Building a nanobody against a LuxR-type helix-turn-helix domain, one change at a time

The target is an HTH luxR-type domain-containing protein from Actinomycetes: MASDEPTAWAGTDLRILALLAEGHTVDAIARHVGLSVRTVRRRLRVVADRLGVETTIESVVHAVRAGLI
The starting nanobody is: EVQLQASGGGLVQAGGSLRLSCAASGRTFFLLSAAWFRQAPGKEREFVTAISADDGSTSYTDSVKGRFTISRDNAKNTVYLEMNSLKPEDTAVYYCATAWGFNPATGSFGRGPDYWGQGTQVTVSS

Modelled complex:
């Protein structure tokens, strides 16, 4: 079974949302996931747009209610 | 909650083709990487292919490279597995899965509600 392990397949955006739900700042999240602050903010804007919401907190709420975080 | 339903399996002659679909519920599906696994009779469930939520990059187990193609259509909330040049060795129940359905630290399938859904049987006759 070791040869069948998938590569890392958890999405980075979901990890960002989980860290936000835990109360981390965008600066801390960027360091944690290995991205720039600008990139984290851009990804969060795209996420909010795809969810049809205006704010990052709304995105976090959607992920929590869906059971993802 | 995200729910997954695999479909599209069936009986096909060797050399034939099938397309499997995995329909996901909810608007948050695009946040998840997706994967296909399969389980042949008497064997452990094994990884087949995955598609990254981050950039759509894909990976394949060696035995299916060049024959299988994973894709996703976020507008339809669906992941597909195109299977070509099918062989009897591909006979298995095929399952779709998401990122939270797999625990890389233990190498096992974790679960959320309905992580695996029901699988879909693919049978390849010689």
């Amino acid at each position: 079974m070791a040869s069948d392990e998938p590569t890392a397949w958890a999405g980075t955006d979901l990890r960002i949302l989980a860290l936000l739900a835990e109360g981390h700042t965008v600066d801390a999240i960027a360091r944690h996931v290995g991205l720039s602050v600008r990139t984290v903010r851009r990804r969060l804007r795209v996420v909010a747009d795809r969810l049809g919401v205006e704010t990052t907190i709304e995105s976090v709420v959607h992920a929590v209610r869906a059971g993802l975080i | 909650e995200v729910q997954l339903q695999a479909s599209g399996g069936g009986l096909v002659q060797a050399g034939g083709s099938l397309r499997l679909s995995c329909a996901a519920s909810g608007r948050t599906f695009f946040l998840l990487s997706a994967a296909w696994f399969r389980q042949a009779p008497g064997k452990e469930r094994e990884f087949v292919t995955a598609i990254s939520a981050d950039d759509g990059s894909t990976s394949y187990t060696d035995s299916v490279k060049g024959r299988f193609t994973i894709s996703r259509d976020n507008a339809k909330n669906t992941v597909y597995l195109e299977m070509n040049s099918l062989k009897p060795e591909d006979t298995a129940v095929y399952y779709c899965a998401t990122a939270w359905g797999f625990n890389p630290a233990t190498g096992s399938f974790g679960r959320g509600p309905d992580y695996w859904g029901q699988g879909t049987q693919v049978t390849v006759s010689s």

Let's begin with the site. Domains of this family typically bind DNA through a helix-turn-helix. In the starting model, the binder's CDR1 lay along a mostly nonpolar strip of the target: L17, V47, L51, A66 and L68, with R50 and H62 alongside. Its CDR2 reached G11 and T12, where the binder's D54 also formed a salt bridge with the target's R43. CDR3 met W9, L14 and L68. Numbering simply runs along each chain, so it won't match standard antibody schemes. Everything said here about structure and binding comes from computation, not from laboratory measurement.

1. The first mutant carried T98R, a change in CDR3. It was predicted to weaken binding, so the start remained the running best. T98 had made no steady contact with the target, and the model of R98 gave no placement worth trusting. The contacts therefore don't explain the result, though a long, charged side chain may have disturbed the loop.

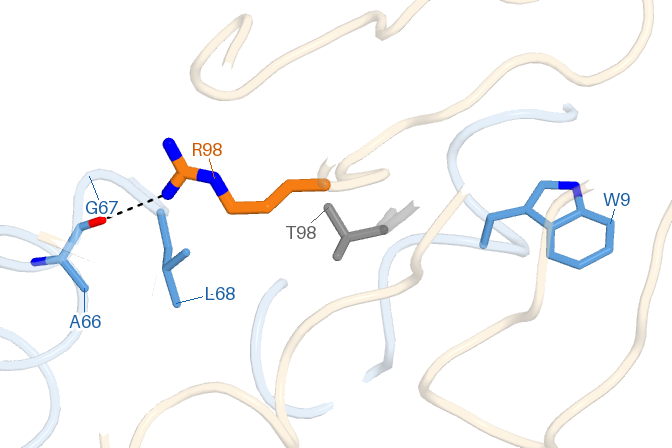
T98R in close-up, with the old side chain in gray, the new one in orange, and target residues W9, A66, G67 and L68 in blue. These views use one predicted model apiece and draw its polar contacts as dashes; the text goes by what most predictions agree on, which may be fewer bonds.

2. Next came R27Y+T98H, one change in CDR1 and one in CDR3. Together they were predicted to weaken binding, and neither was kept. R27's side chain had hydrogen-bonded to the backbone of the target's L51 and packed against that residue; T98 had no steady contact. Tyrosine lacks arginine's positive charge, which may have mattered, but the mutant's placement was uncertain and the two changes can't be separated.

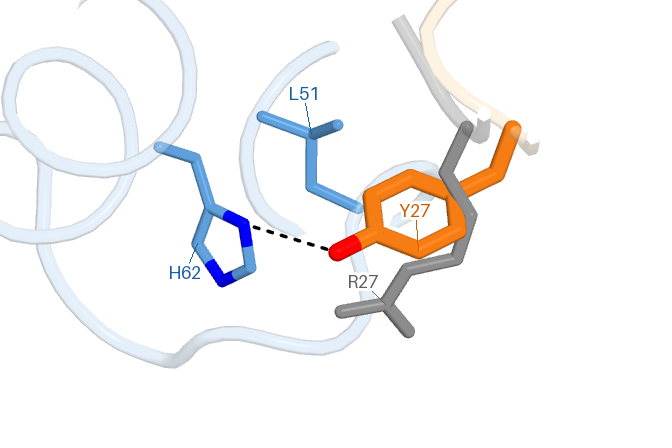
R27Y in close-up, with target residues L51 and H62.

3. S33D swapped a small polar side chain in CDR1 for a negatively charged one. Binding was predicted to weaken, and the running best stood. S33 had packed on the target's W9 and hydrogen-bonded to its backbone. No reliable position emerged for D33, but a likely reason is that the added charge suited this spot poorly.

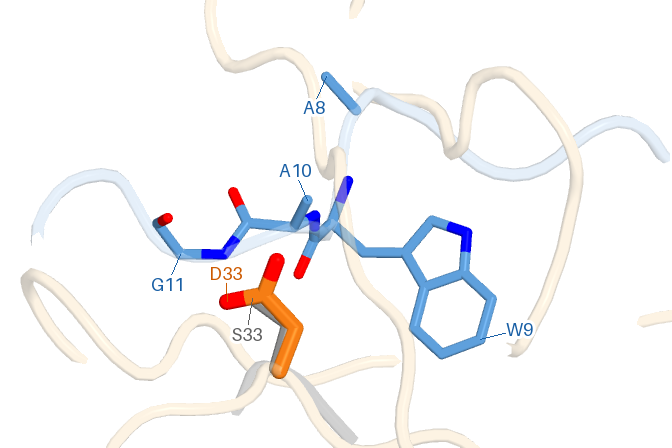
S33D in close-up, laid onto the earlier design's pose, with target residues A8, W9, A10 and G11.

4. The fourth mutant joined R27N in CDR1 to D54Y in CDR2. This pair, too, was predicted to weaken binding and was set aside. R27 had held L51 as before, while D54 packed on G11 and T12, hydrogen-bonded to T12, and paired with the positively charged R43. Both changes removed a charge, which may have hurt, but the model settled on no dependable arrangement, and the blame can't be divided.

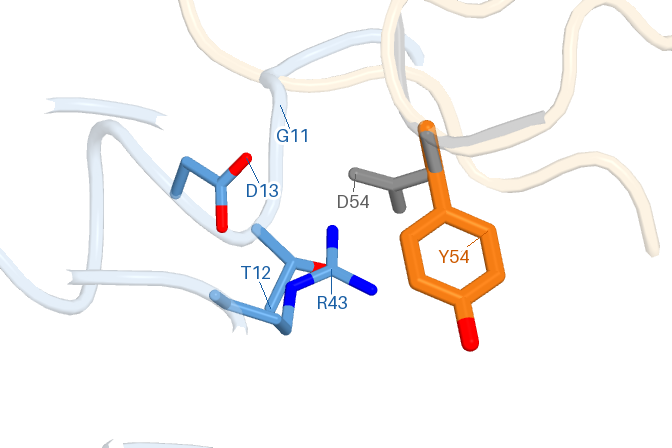
D54Y in close-up, laid onto the earlier design's pose, with target residues G11, T12, D13 and R43.

5. W100Q replaced a large aromatic in CDR3 with a smaller, polar side chain. The mutant was predicted to strengthen binding and became the running best. W100 had packed on the target's L14 and L68 and hydrogen-bonded to L68's backbone; Q100 kept only the packing on L68. The whole binder shifted on the target, but the listed contacts at this position don't account for the gain.

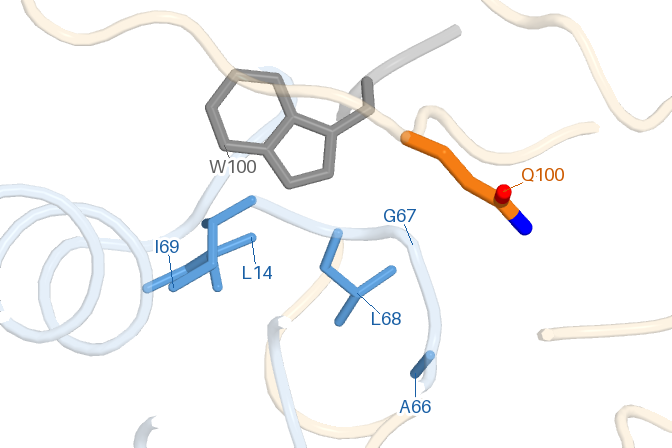
W100Q in close-up, with target residues L14, A66, G67, L68 and I69.

6. On that new background, D54L put a nonpolar side chain into CDR2. Binding was predicted to weaken greatly, so W100Q alone carried on. D54 had been packing on G11 and T12 and hydrogen-bonding to T12, both side chain and backbone. Leucine's side chain can neither form hydrogen bonds nor carry a charge, which probably explains much of the loss, although L54 itself was not confidently placed.

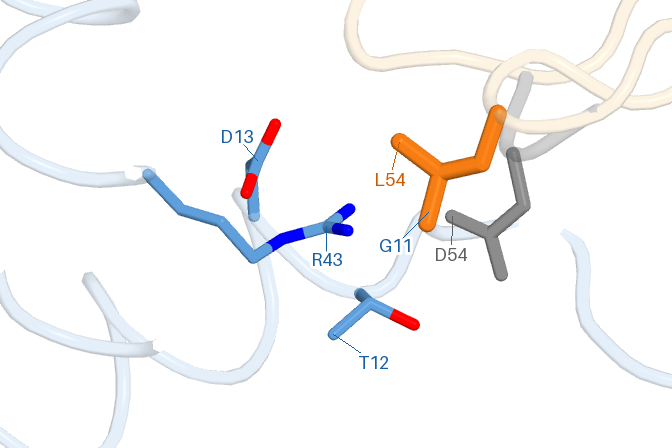
D54L in close-up, laid onto the earlier design's pose, with target residues G11, T12, D13 and R43.

7. D54N was a gentler change at the same CDR2 position: similar in size, still polar, but neutral. It was nevertheless predicted to weaken binding and was not kept. N54 retained every listed contact with G11 and T12, while the binder shifted and T28 lost its packing on the target's H62. With the local contacts intact, the missing negative charge is a possible reason, not a demonstrated one.

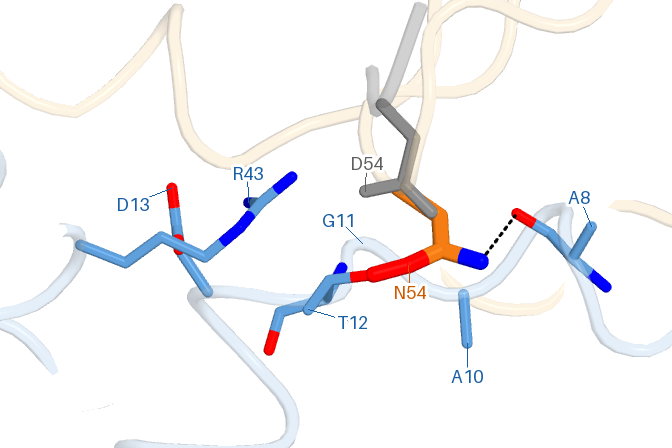
D54N in close-up, with target residues A8, A10, G11, T12, D13 and R43.

8. Back in CDR1, S33M brought in a longer, nonpolar side chain. This mutant was predicted to weaken binding, leaving the running best in place. In that design, S33 hydrogen-bonded through its side chain to the backbones of A8 and W9, shared a backbone-to-backbone hydrogen bond with W9, and packed on W9. M33 kept only the packing. F102 gained packing on W9 and T28 lost H62, but the missing polar contacts are the likelier reason for the drop.

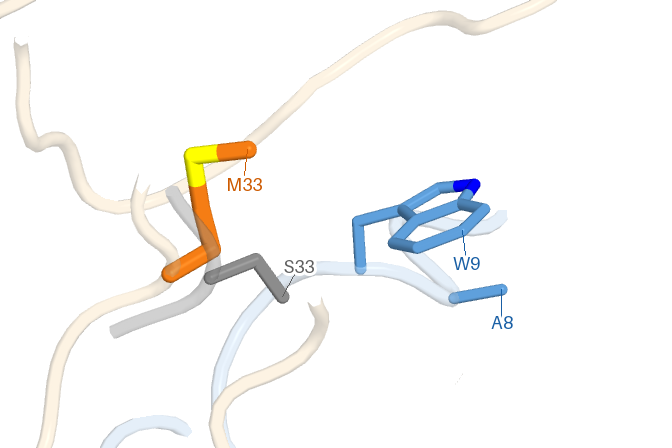
S33M in close-up, with target residues A8 and W9.

9. S33A tried the small, nonpolar option. It, too, was predicted to weaken binding and went no further. A33 still packed on W9, but all of S33's hydrogen bonds to A8 and W9 were gone. S57 picked up packing on W9, while T28 again lost H62. Alanine has no polar group to offer, so the loss plausibly has the same cause as methionine's.

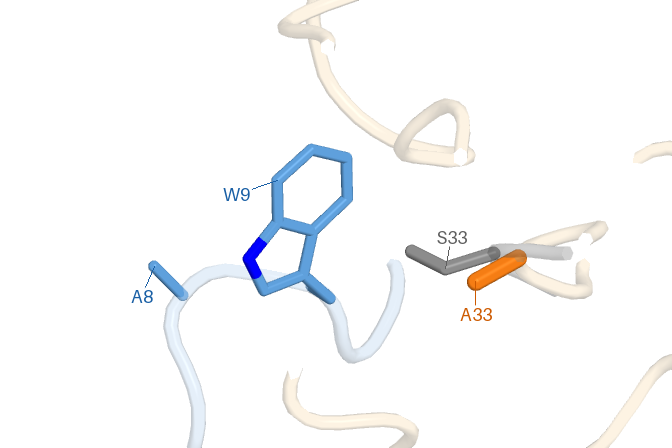
S33A in close-up, with target residues A8 and W9.

10. S33N+D114T paired a neutral, polar side chain in CDR1 with a change in CDR3. Together they were predicted to strengthen binding, and both were carried forward. N33 kept a side-chain hydrogen bond to W9's backbone and packed on W9, though the contact with A8 was lost. Elsewhere, S57 and F102 gained packing on W9, and Q100 gained a backbone-to-backbone hydrogen bond with G11. Asparagine's polarity may have helped, but position 114 had no steady contact before or after, and its share is unknown.

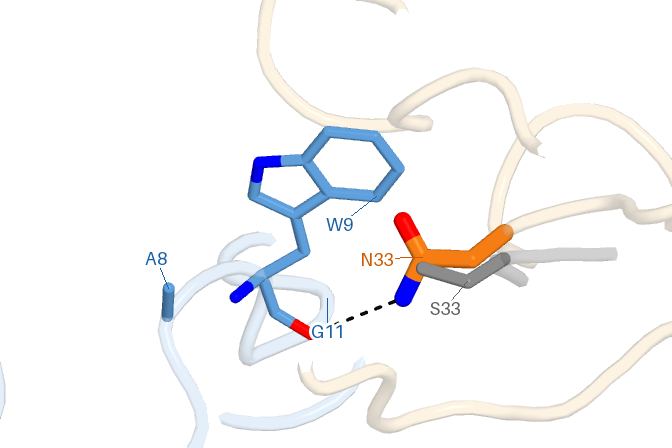
S33N in close-up, with target residues A8, W9 and G11.

11. F30H+G110P altered CDR1 and CDR3 at once. Binding was predicted to weaken greatly, and the running best was unchanged. F30 had packed on V47, R50 and L51, while G110 made only marginal contact with T7. Histidine is more polar than phenylalanine and proline is more rigid than glycine, so either could have done harm. Neither was placed with confidence, and the pair can't be untangled.

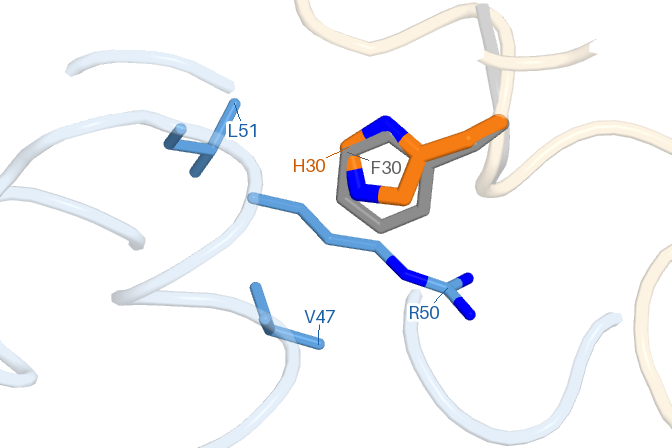
F30H in close-up, laid onto the earlier design's pose, with target residues V47, R50 and L51.

12. D54N was then made again, now in the design carrying N33, Q100 and T114. Here it was predicted to weaken binding greatly, and D54 stayed. The aspartate had still been packing on G11 and T12 and hydrogen-bonding to T12. This time the model found no trustworthy placement for asparagine, so the contacts can't say why the penalty was larger, though losing the negative charge again fits the direction.

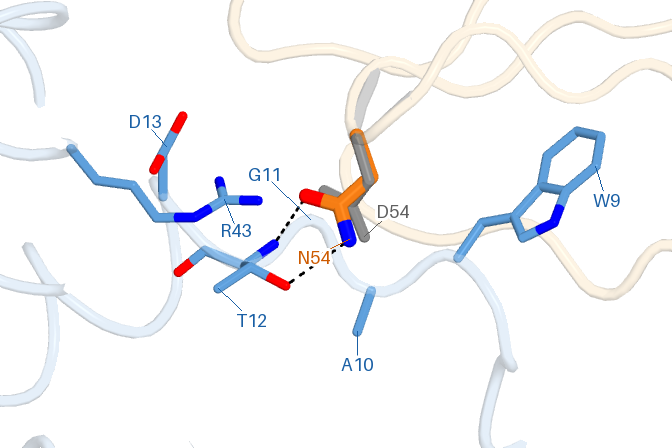
D54N in close-up in the later design, with target residues W9, A10, G11, T12, D13 and R43.

13. Q100N shortened the CDR3 side chain while keeping its amide. The mutant was predicted to weaken binding and was dropped. N100 still packed on L14, but the backbone-to-backbone hydrogen bond between position 100 and G11 disappeared, as did Y115's side-chain hydrogen bond to the backbone of G67. L31 gained packing on L68. Those two lost hydrogen bonds are the likeliest reason, with the shorter side chain perhaps unsettling the loop.

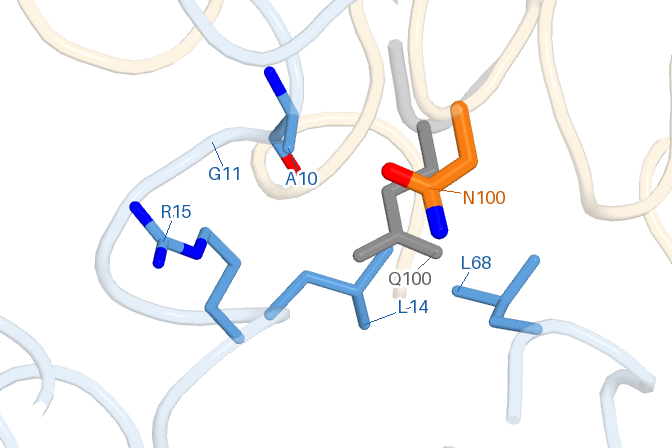
Q100N in close-up, with target residues A10, G11, L14, R15 and L68.

14. S59A trimmed a polar group from CDR2. It was predicted to strengthen binding and joined the running best. S59 had packed on W9, whereas A59 made only slight contact with it, and D54 lost its packing on G11 and T12. On paper that is a thinner interface, so the contacts leave this gain unexplained.

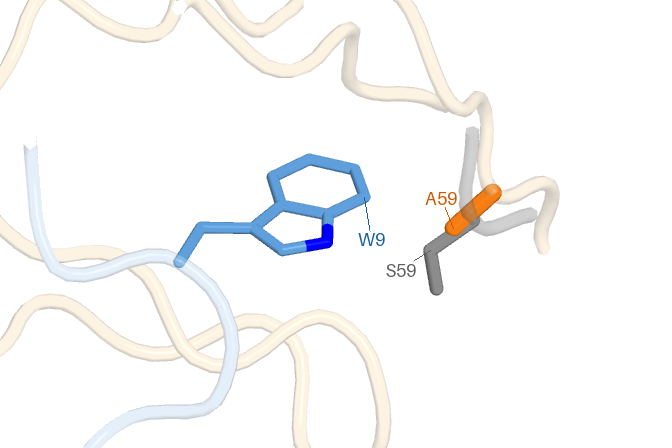
S59A in close-up, with target residue W9.

15. L32F+F102Y changed one nonpolar residue in CDR1 and one aromatic in CDR3. The pair was predicted to weaken binding greatly, and neither change survived. L32 had made only slight contact with L14 and L68; F102 had packed on W9 and shared a backbone-to-backbone hydrogen bond with it. Tyrosine's added hydroxyl may have been unwelcome against W9, but phenylalanine at 32 is bulkier too, and no firm placement was available to tell them apart.

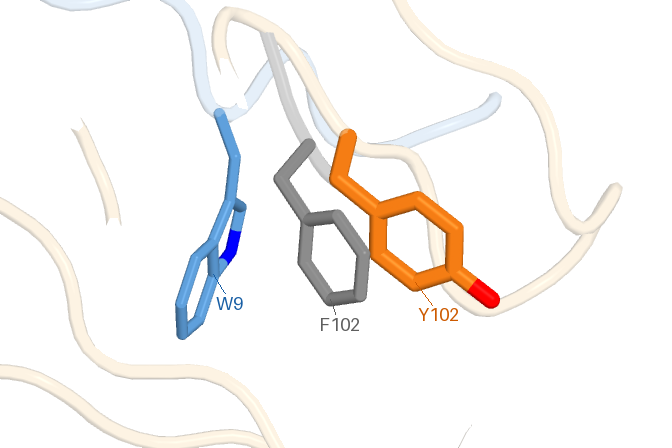
F102Y in close-up, with target residue W9.

16. T28W put a large aromatic into CDR1 in place of a small polar residue. Binding was predicted to strengthen, and the change became part of the running best. W28 packed on the same two target residues as T28 had, A66 and L68, while E1 lost a backbone-to-backbone hydrogen bond with A66. Tryptophan's larger nonpolar surface probably covers those residues better.

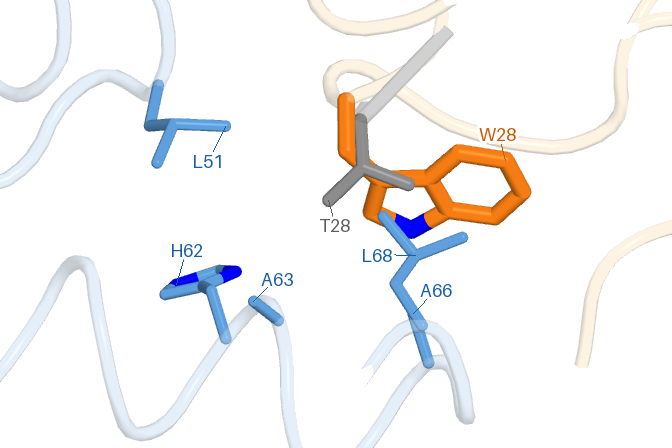
T28W in close-up, with target residues L51, H62, A63, A66 and L68.

That mutant was the overall best. It carried T28W, S33N, S59A, W100Q and D114T, and was predicted to bind far more strongly than the start, with a confidently modelled interface: EVQLQASGGGLVQAGGSLRLSCAASGRWFFLLNAAWFRQAPGKEREFVTAISADDGSTAYTDSVKGRFTISRDNAKNTVYLEMNSLKPEDTAVYYCATAQGFNPATGSFGRGPTYWGQGTQVTVSS

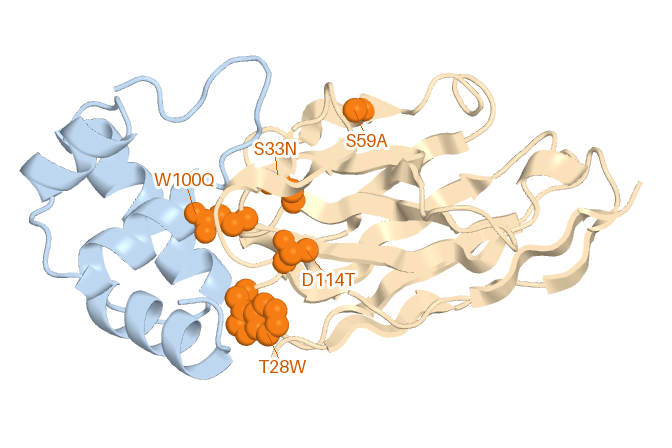
The whole final complex, with the target in pale blue, the binder in pale orange, and the side chains that differ from the start shown as orange spheres.

So what does this target want from a binder? The predictions favor a nonpolar CDR1 face against L17, V47, L51, A66 and L68, with a large aromatic at 28. F30 and L31 pack there in the final model; F30 looks worth keeping, although its only test came with G110P.

Around W9, they favor a neutral, polar side chain at 33 that can hydrogen-bond to the target's backbone. Aspartate, methionine and alanine all fared worse than serine, while asparagine's success came alongside D114T. F102 also packs on W9, but its one test was tied to L32F.

At 54, the advice is to keep aspartate: asparagine lost twice, leucine lost badly, and tyrosine lost in company with R27N. At 100, glutamine was preferred to both tryptophan and asparagine, and at 59 alanine was preferred to serine, though the contacts explain neither the move away from tryptophan nor the one to alanine. R27 is best left alone, with the caution that both of its replacements were tested alongside other changes. Arginine at 98 is best avoided, even though that position touches nothing steadily.